Q: The target is the helix-turn-helix type 11 domain-containing protein from Fulvivirga.

Target sequence: MKFEQYLKNIERLDQLIRLKNTGCPDSLASRLHLSRSTLYRYLDLMKSMGAPITYDLFRESFIYEYPVNFAMGFHEVYCPEEHPFCLEANTF

Starting antibody Fv: VH: EVQLVQSGAEVKKPGSSVKVSCKASGYSVTSSVMHWVRQAPGQSLEWIGYIFPKYSAKDYNQKFKNRATLTVDNPTNTAYMELSSLRSEDTAFYYCVNSMDDPTYWGQGTLVTVSS VL: DIQLTQSPSTLSASVGDRVTITCRASESIDDDGDNDLTWFQQKPGKAPKLLMYAASNLESGVPSRFSGSGSGTEFTLTISSLQPDDFATYYCQQDFFLLWSFGQGTKVEVK

Modelled complex:
């Protein structure tokens, strides 16, 4: 499935962006065997998934503006203790 | 078998909002891509946006980005498209479309009429 | 956003004619040899019907007189011998990284 192929490149990009070690856009595209335009398509897809990607000129790297994690599938709902619904759910 | 059943026709005044539902069967709305498309009478098809809940992904045609909201409700296996600040130009048939696998499945369409 | 432009906008033809419709993309949609371009047929008052997917693949149950070709920025739909049921409006649609766009349509009408 084509989307599964997208996920493979997204995982590689996530790792490099998280480590602040992507290099400049041309370098990153070459490293991933992508055209520059295809690289930006992947970055835009990651942004549509909520990734706060920006480019840091001094590091010569794409970075996350704030800490995020890429995860797949359903996750346990985080419930702040002050929320009435979550207090009730935790009484099991 | 995949089926997409949409809510009924609506008549709205300019400036109001509409929320069209699309109930899926045969598939989980959280594990597939749902697109929304509209067609004004006599006009071409127009993409509104997509939602893919499994990956928290959604995006919109730039034309609709400030007015459209796509959501899903997992317990009812239902997708929703909300369009705010309605104008007469928003009069159209609205469709939900699942394009996950072969074949593509379309809802039956929901006519939204915006008139004074 | 990728814009799709169809030509011609309207086409007058007779039964038995070979009909060719062109769809041009403002940017290449070629994803490592995969071109996710879809062709739809629509008749008045009805939802669009899928004809072709992935530029050249015929949908199950669609007559073999329909064929598609192209890659990158230029795609064609061909009807080898037009039948009465083929008078309709035809749309191209692309999917590139889950972002869709549609051509403006080509109306095929009786000459």
């Amino acid at each position: 499935m084509k989307f599964e192929q997208y996920l493979k490149n997204i995982e590689r990009l996530d790792q490099l962006i998280r480590l602040k070690n992507t290099g400049c856009p041309d370098s990153l595209a070459s490293r991933l065997h992508l055209s520059r335009s295809t690289l930006y398509r992947y970055l835009d897809l990651m942004k549509s998934m909520g990734a706060p990607i920006t480019y840091d000129l001094f590091r010569e790297s794409f970075i996350y503006e704030y800490p995020v994690n890429f995860a797949m599938g359903f996750h346990e709902v985080y419930c702040p203790e002050e929320h009435p619904f979550c207090l009730e759910a935790n009484t099991f | 078998e995949v089926q997409l059943v949409q809510s009924g026709a609506e008549v709205k005044k300019p400036g109001s909002s509409v929320k069209v539902s699309c109930k899926a069967s045969g598939y989980s709305v959280t594990s597939s891509v749902m697109h929304w498309v509209r067609q004004a009478p006599g006009q071409s098809l127009e993409w509104i946006g997509y939602i893919f809940p499994k990956y928290s992904a959604k995006d919109y045609n730039q034309k609709f980005k400030n007015r459209a909201t796509l959501t899903v409700d997992n317990p009812t296996n239902t997708a929703y498209m909300e369009l705010s600040s309605l104008r007469s130009e928003d009069t159209a048939f609205y469709y939900c479309v699942n394009s996950m696998d072969d074949p593509t499945y379309w809802g039956q369409g929901t006519l939204v009429t915006v008139s004074s | 956003d990728i814009q799709l432009t169809q030509s011609p906008s309207t086409l007058s033809a007779s039964v038995g004619d070979r009909v060719t419709i062109t769809c041009r993309a403002s940017e290449s949609i070629d994803d490592d040899g995969d071109n996710d371009l879809t062709w739809f047929q629509q008749k008045p008052g009805k939802a669009p019907k899928l004809l072709m997917y992935a530029a050249s693949n015929l949908e199950s149950g669609v007559p073999s007189r329909f064929s598609g070709s192209g890659s990158g920025t230029e795609f064609t739909l061909t009807i080898s011998s037009l039948q009465p049921d083929d008078f309709a409006t035809y749309y191209c649609q692309q999917d590139f990284f889950l972002l869709w766009s549609f051509g403006q349509g080509t109306k095929v009408e009786v000459k």

A: All structures and outcomes here are computed predictions, not measurements.

Q: Numbering each chain sequentially, what do heavy-chain Ser31Asp and light-chain Asp34Phe do?

A: They are expected to enhance affinity, and this variant becomes the template for further mutations. The starting design has no reliable pose, whereas light-chain Phe34 now rests against target Lys2, plausibly along its hydrocarbon stem. Heavy-chain Asp31 makes no consistent contact, but either mutation could contribute.

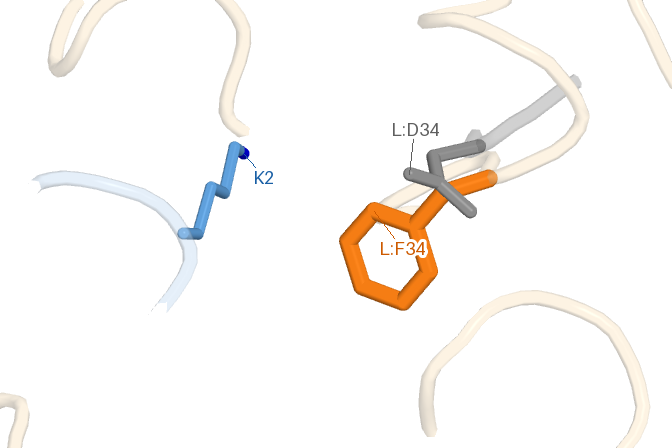
Light-chain Asp34Phe beside target Lys2, with the old side chain gray, the new one orange and the target blue. The close-ups each come from a single predicted structure, whose polar contacts are dashed; some don't hold up in repeat predictions, and the text doesn't count them.

Q: What about heavy-chain Val33Ile, Lys54Ile and Tyr55Leu?

A: Predicted binding is much weaker, and the pose becomes uncertain. Of the replaced residues, only Tyr55 consistently touches the target, covering its hydrophobic Phe3, Leu7, Met49 and Met72. Leucine may fit that patch poorly.

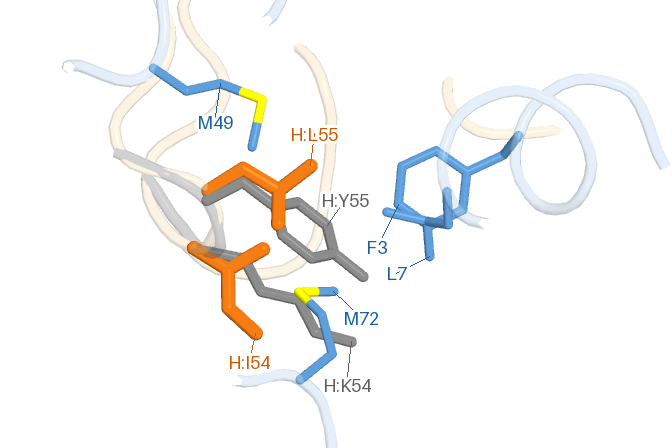
Heavy-chain Tyr55Leu and Lys54Ile with target Phe3, Leu7, Met49 and Met72.

Q: And heavy-chain Ser32Gly with Lys54Ile?

A: This variant is predicted to bind far worse and cannot be placed reliably. Neither original residue has a steady target contact, so contacts don't explain the loss. Glycine might loosen its loop.

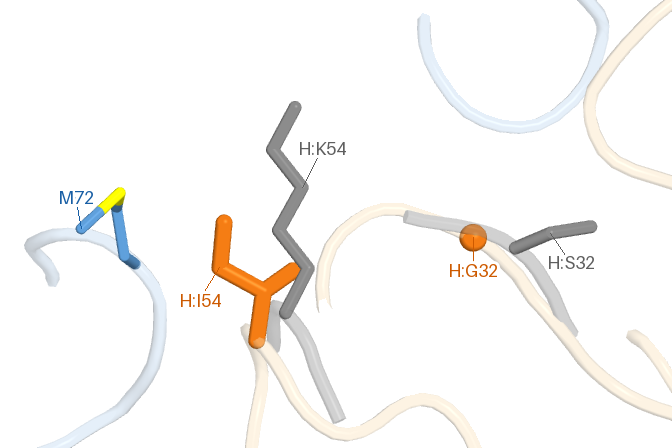
Heavy-chain Lys54Ile and Ser32Gly with target Met72.

Q: How do heavy-chain Val33Ile, Lys54Ile and Ala57Val fare?

A: They are expected to reduce affinity, leaving no dependable pose. In the template, heavy-chain Ala57 sits against target Met49. Branched valine may crowd that spot, though its effect isn't isolated.

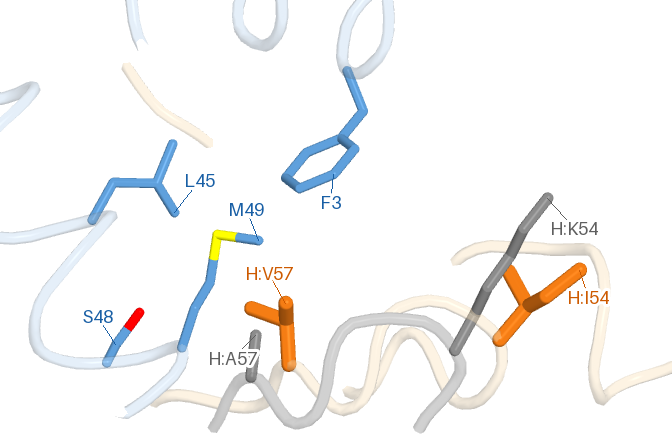
Heavy-chain Ala57Val and Lys54Ile with target Phe3, Leu45, Ser48 and Met49.

Q: What does heavy-chain Ala57Asp do alone?

A: Predicted binding is much weaker, with no clear pose. A carboxylate replaces the methyl group that meets target Met49. Taken with the valine variant, this suggests the position suits something small and nonpolar.

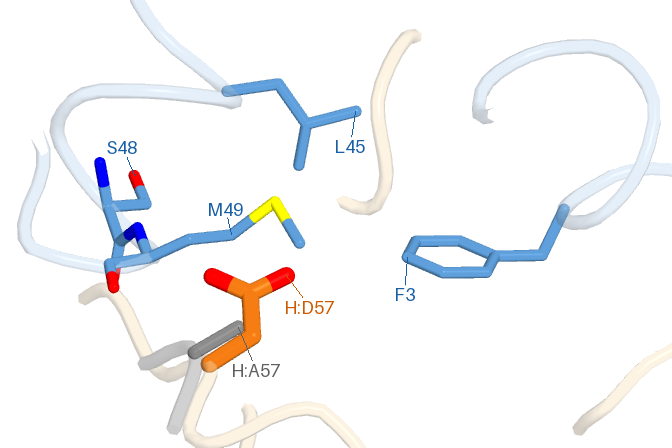
Heavy-chain Ala57Asp, overlaid on the template's pose, with target Phe3, Leu45, Ser48 and Met49.

Q: And light-chain Leu98Tyr?

A: It is predicted to bind worse. The template's leucine lies against target Phe3, while the variant has no trustworthy placement. Tyrosine may be too bulky or polar there.

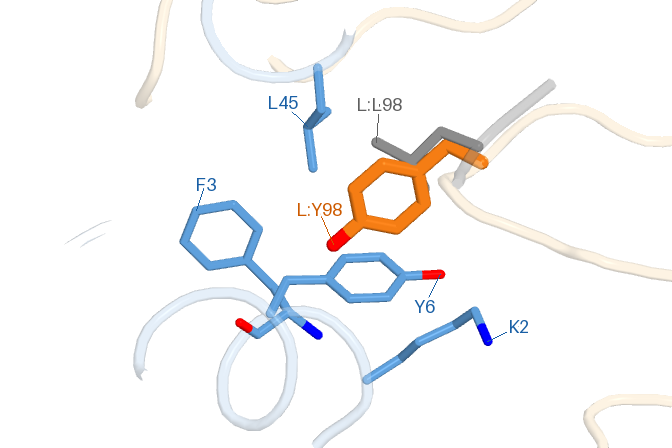
Light-chain Leu98Tyr with target Lys2, Phe3, Tyr6 and Leu45.

Q: What happens with heavy-chain Tyr50Leu and light-chain Phe97Tyr?

A: The pair is expected to reduce affinity sharply, and the pose is unresolved. Heavy-chain Tyr50 only grazes target Leu45 and Ser48. Light-chain Phe97 nestles among target Tyr6, Arg41, Tyr42 and Leu45, with a backbone hydrogen bond to Tyr6. Burying an added hydroxyl there could be costly, although either mutation may be responsible.

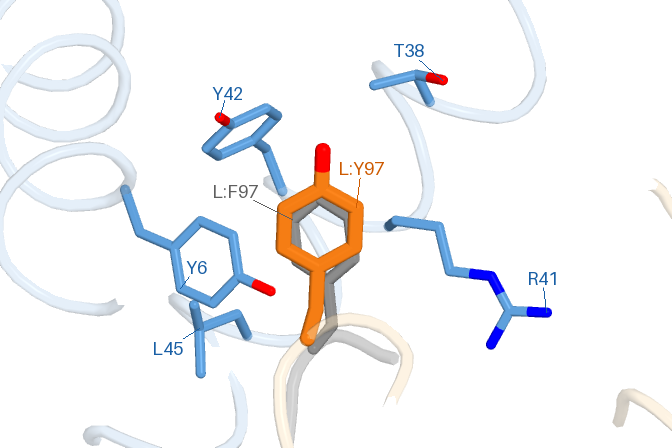
Light-chain Phe97Tyr, overlaid on the template's pose, with target Tyr6, Thr38, Arg41, Tyr42 and Leu45.

Q: How about heavy-chain Val33Ile and Tyr55Leu with light-chain Leu99Asn?

A: Predicted binding is far weaker, without a credible pose. Heavy-chain Val33 has no regular contact, and light-chain Leu99 just brushes target Arg41. Suspicion again falls on removing the heavy-chain Tyr55 ring from the hydrophobic patch.

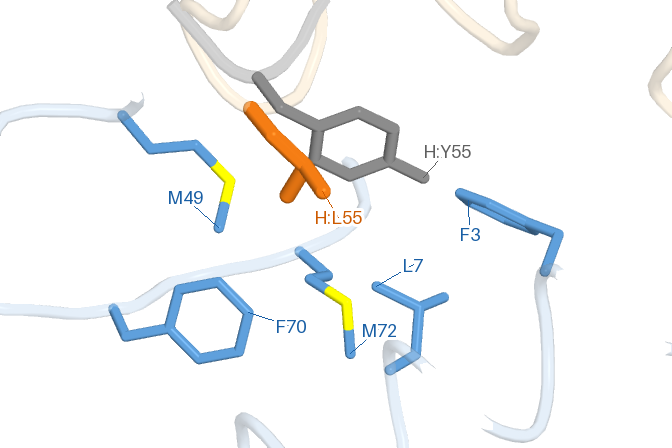
Heavy-chain Tyr55Leu with target Phe3, Leu7, Met49, Phe70 and Met72.

Q: What does heavy-chain Phe52Ile do?

A: It is expected to reduce affinity. Isoleucine still meets target Phe3, while the hydrogen bond to target Ser48 passes from heavy-chain Asp59 to heavy-chain Tyr50. An aromatic ring probably matches Phe3 better than a branched chain does.

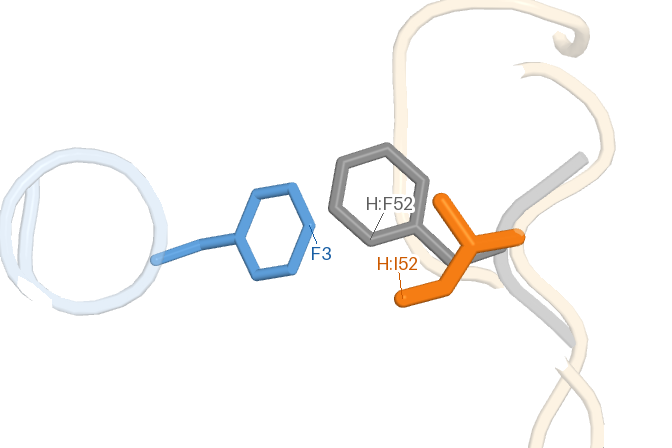
Heavy-chain Phe52Ile beside target Phe3, with the template overlaid on the variant's pose.

Q: And heavy-chain Lys54Ile and Tyr55Leu with light-chain Phe34Asp?

A: The variant is predicted to bind much worse, and its placement is uncertain. It removes two rings, one from the hydrophobic patch and one from beside target Lys2, so the blame cannot be apportioned.

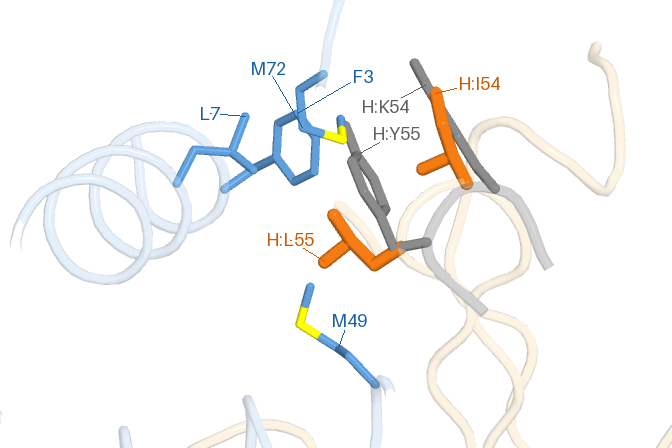
Heavy-chain Tyr55Leu and Lys54Ile with target Phe3, Leu7, Met49 and Met72.

Q: What about heavy-chain Tyr55Arg with light-chain Asp36Glu and Phe97Ile?

A: Predicted binding is far weaker, and no reliable pose emerges. Arginine brings charge to a hydrophobic contact, isoleucine replaces a well-surrounded ring, and glutamate lengthens a side chain already salt-bridged to target Lys2. Any of these could hurt.

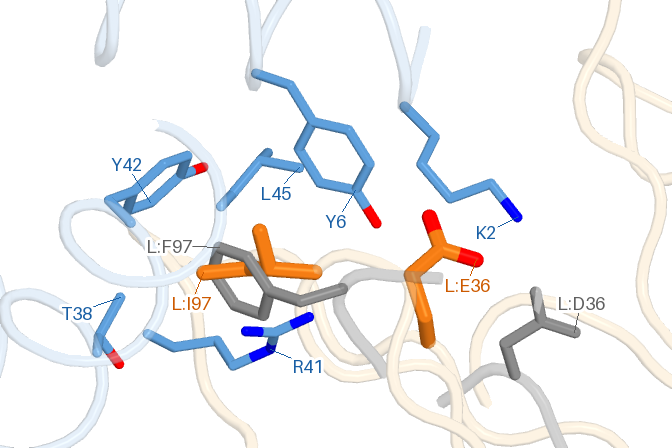
Light-chain Phe97Ile and Asp36Glu with target Lys2, Tyr6, Thr38, Arg41, Tyr42 and Leu45.

Q: How do heavy-chain Tyr55Phe and light-chain Phe96Tyr fare?

A: They are expected to reduce affinity greatly, leaving the pose in doubt. The ring on the hydrophobic patch loses a hydroxyl, and the ring against target Arg41 gains one. Heavy-chain Tyr55 shows no hydrogen bond to the target, so the contacts don't explain so large a loss.

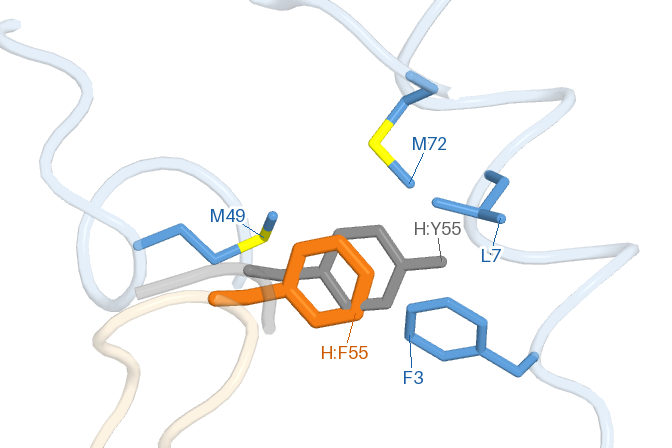
Heavy-chain Tyr55Phe with target Phe3, Leu7, Met49 and Met72.

Q: And light-chain Glu27Arg with Asp95Leu?

A: This pair is predicted to bind far worse, with no settled pose. In the template, Glu27 forms a salt bridge with target Arg41, and Asp95 holds target Lys2 through a salt bridge and a backbone hydrogen bond. Reversing one charge and removing the other probably breaks both pairings.

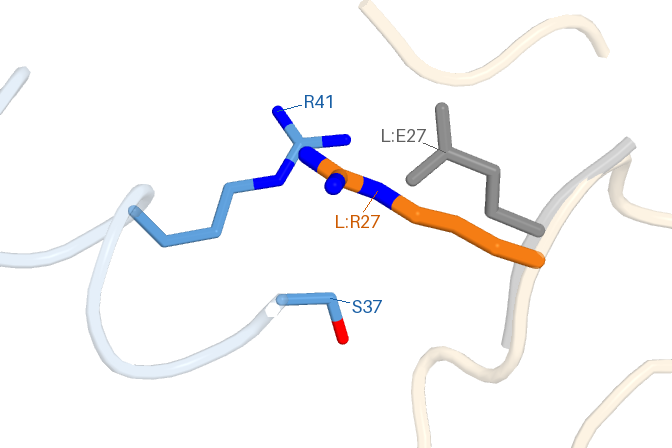
Light-chain Glu27Arg, overlaid on the template's pose, with target Ser37 and Arg41.

Q: What happens with heavy-chain Val33Ile and Lys54Ile plus light-chain Phe96Leu?

A: Predicted binding is stronger, and all three mutations enter the template. Leucine keeps the packing against target Arg41, though light-chain Ile2 loses its contact there. Neither new isoleucine steadily touches the target. Heavy-chain Tyr50 takes over the hydrogen bond to target Ser48 from heavy-chain Asp59, which now packs against that serine.

That handover also occurs with heavy-chain Phe52Ile, so it doesn't readily explain the gain, and no single mutation earns the credit. Both isoleucines are at least tolerated here, hinting that their companion mutations drive the earlier losses.

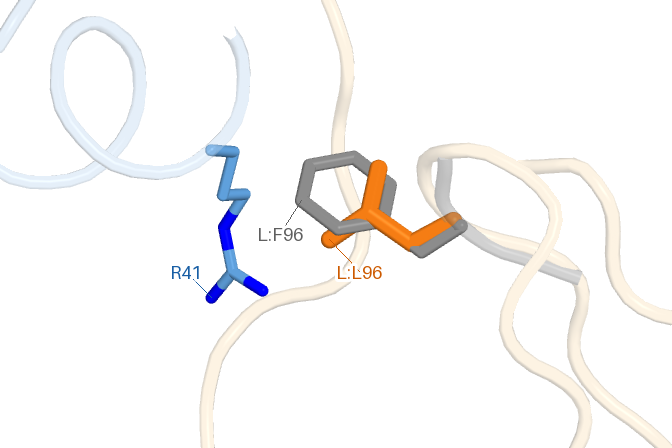
Light-chain Phe96Leu beside target Arg41.

Q: What does light-chain Asp31Glu do?

A: It is expected to enhance affinity and joins the template. Aspartate hardly reaches target Tyr6, whereas glutamate packs against it, hydrogen-bonds to it and forms a salt bridge with target Lys2. The extra methylene apparently brings the same charge within reach. Light-chain Asp36 also gains packing against Lys2, while light-chain Phe97 loses its contact with target Thr38.

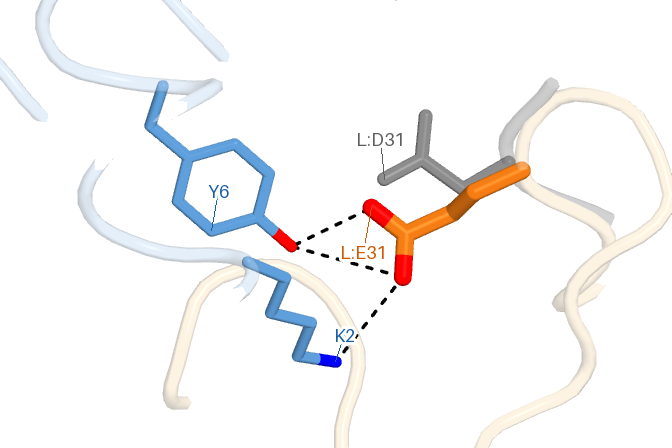
Light-chain Asp31Glu with target Lys2 and Tyr6.

Q: How about light-chain Glu27Trp?

A: Predicted binding is weaker. The salt bridge with target Arg41 gives way to packing against target Ser37, apparently a poor exchange for a charge pair.

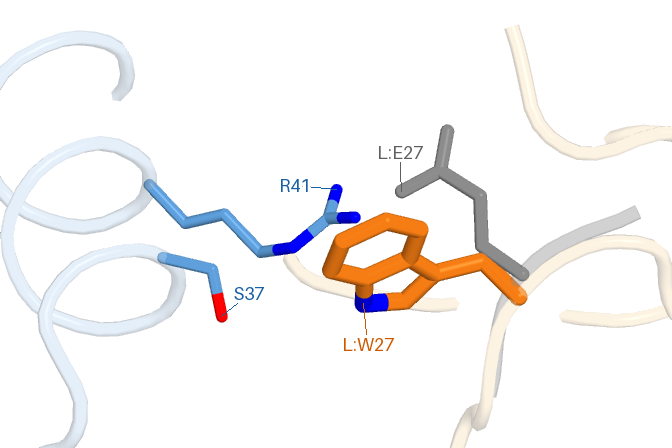
Light-chain Glu27Trp with target Ser37 and Arg41.

Q: And light-chain Glu31Leu with Leu98Glu?

A: The variant is predicted to bind much worse. Leu31 still touches target Tyr6 but loses the hydrogen bond to it and the salt bridge to target Lys2. Glu98 sets a charge against nonpolar target Phe3, and light-chain Asp95 loses its backbone hydrogen bond to Lys2. Both mutations plausibly contribute.

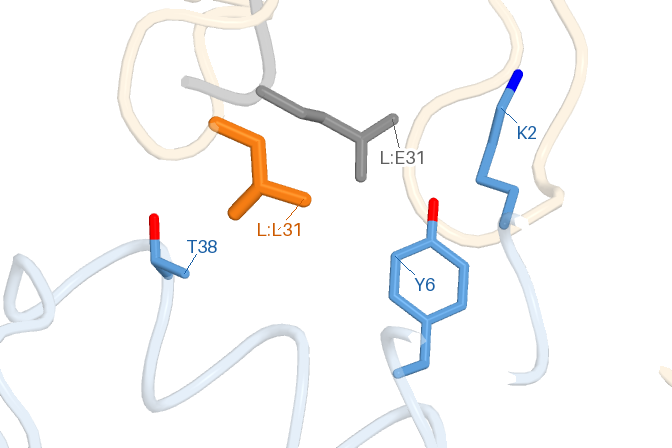
Light-chain Glu31Leu with target Lys2, Tyr6 and Thr38.

Q: Which design comes out best overall?

A: The one carrying heavy-chain Ser31Asp, Val33Ile and Lys54Ile with light-chain Asp31Glu, Asp34Phe and Phe96Leu. Its predicted binding is far stronger than the starting design's, and its interface is modelled with moderate confidence.

Final sequence: VH: EVQLVQSGAEVKKPGSSVKVSCKASGYSVTDSIMHWVRQAPGQSLEWIGYIFPIYSAKDYNQKFKNRATLTVDNPTNTAYMELSSLRSEDTAFYYCVNSMDDPTYWGQGTLVTVSS VL: DIQLTQSPSTLSASVGDRVTITCRASESIDEDGFNDLTWFQQKPGKAPKLLMYAASNLESGVPSRFSGSGSGTEFTLTISSLQPDDFATYYCQQDLFLLWSFGQGTKVEVK

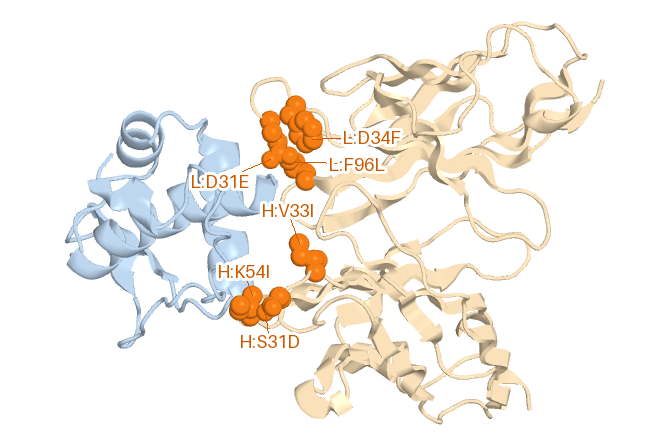
The final complex, with the target pale blue, the binder pale orange and side chains that differ from the start as orange spheres.

Q: What does this target want from a binder?

A: The predictions favor acidic partners for its basic residues. Light-chain Glu31, Asp36 and Asp95 surround target Lys2, with light-chain Phe34 packed alongside, and light-chain Glu27 pairs with target Arg41. Reach matters too, as glutamate outperforms aspartate at light-chain position 31.

They also favor closely fitted hydrophobic contacts. On the heavy chain, that means aromatic Phe52 against target Phe3, Tyr55 across the patch around it, and small Ala57 against target Met49. On the light chain, it means Leu96 along target Arg41, Phe97 among target Tyr6, Tyr42 and Leu45, and Leu98 against target Phe3. Heavy-chain Tyr50 and the heavy-chain Lys58 backbone add hydrogen bonds to target Ser48.

The predictions argue against giving up salt bridges, putting charge on the hydrophobic contacts, or enlarging heavy-chain Ala57 or light-chain Leu98. They also disfavor replacing heavy-chain Tyr55 or light-chain Phe97, even conservatively, although that evidence comes only from combined mutations.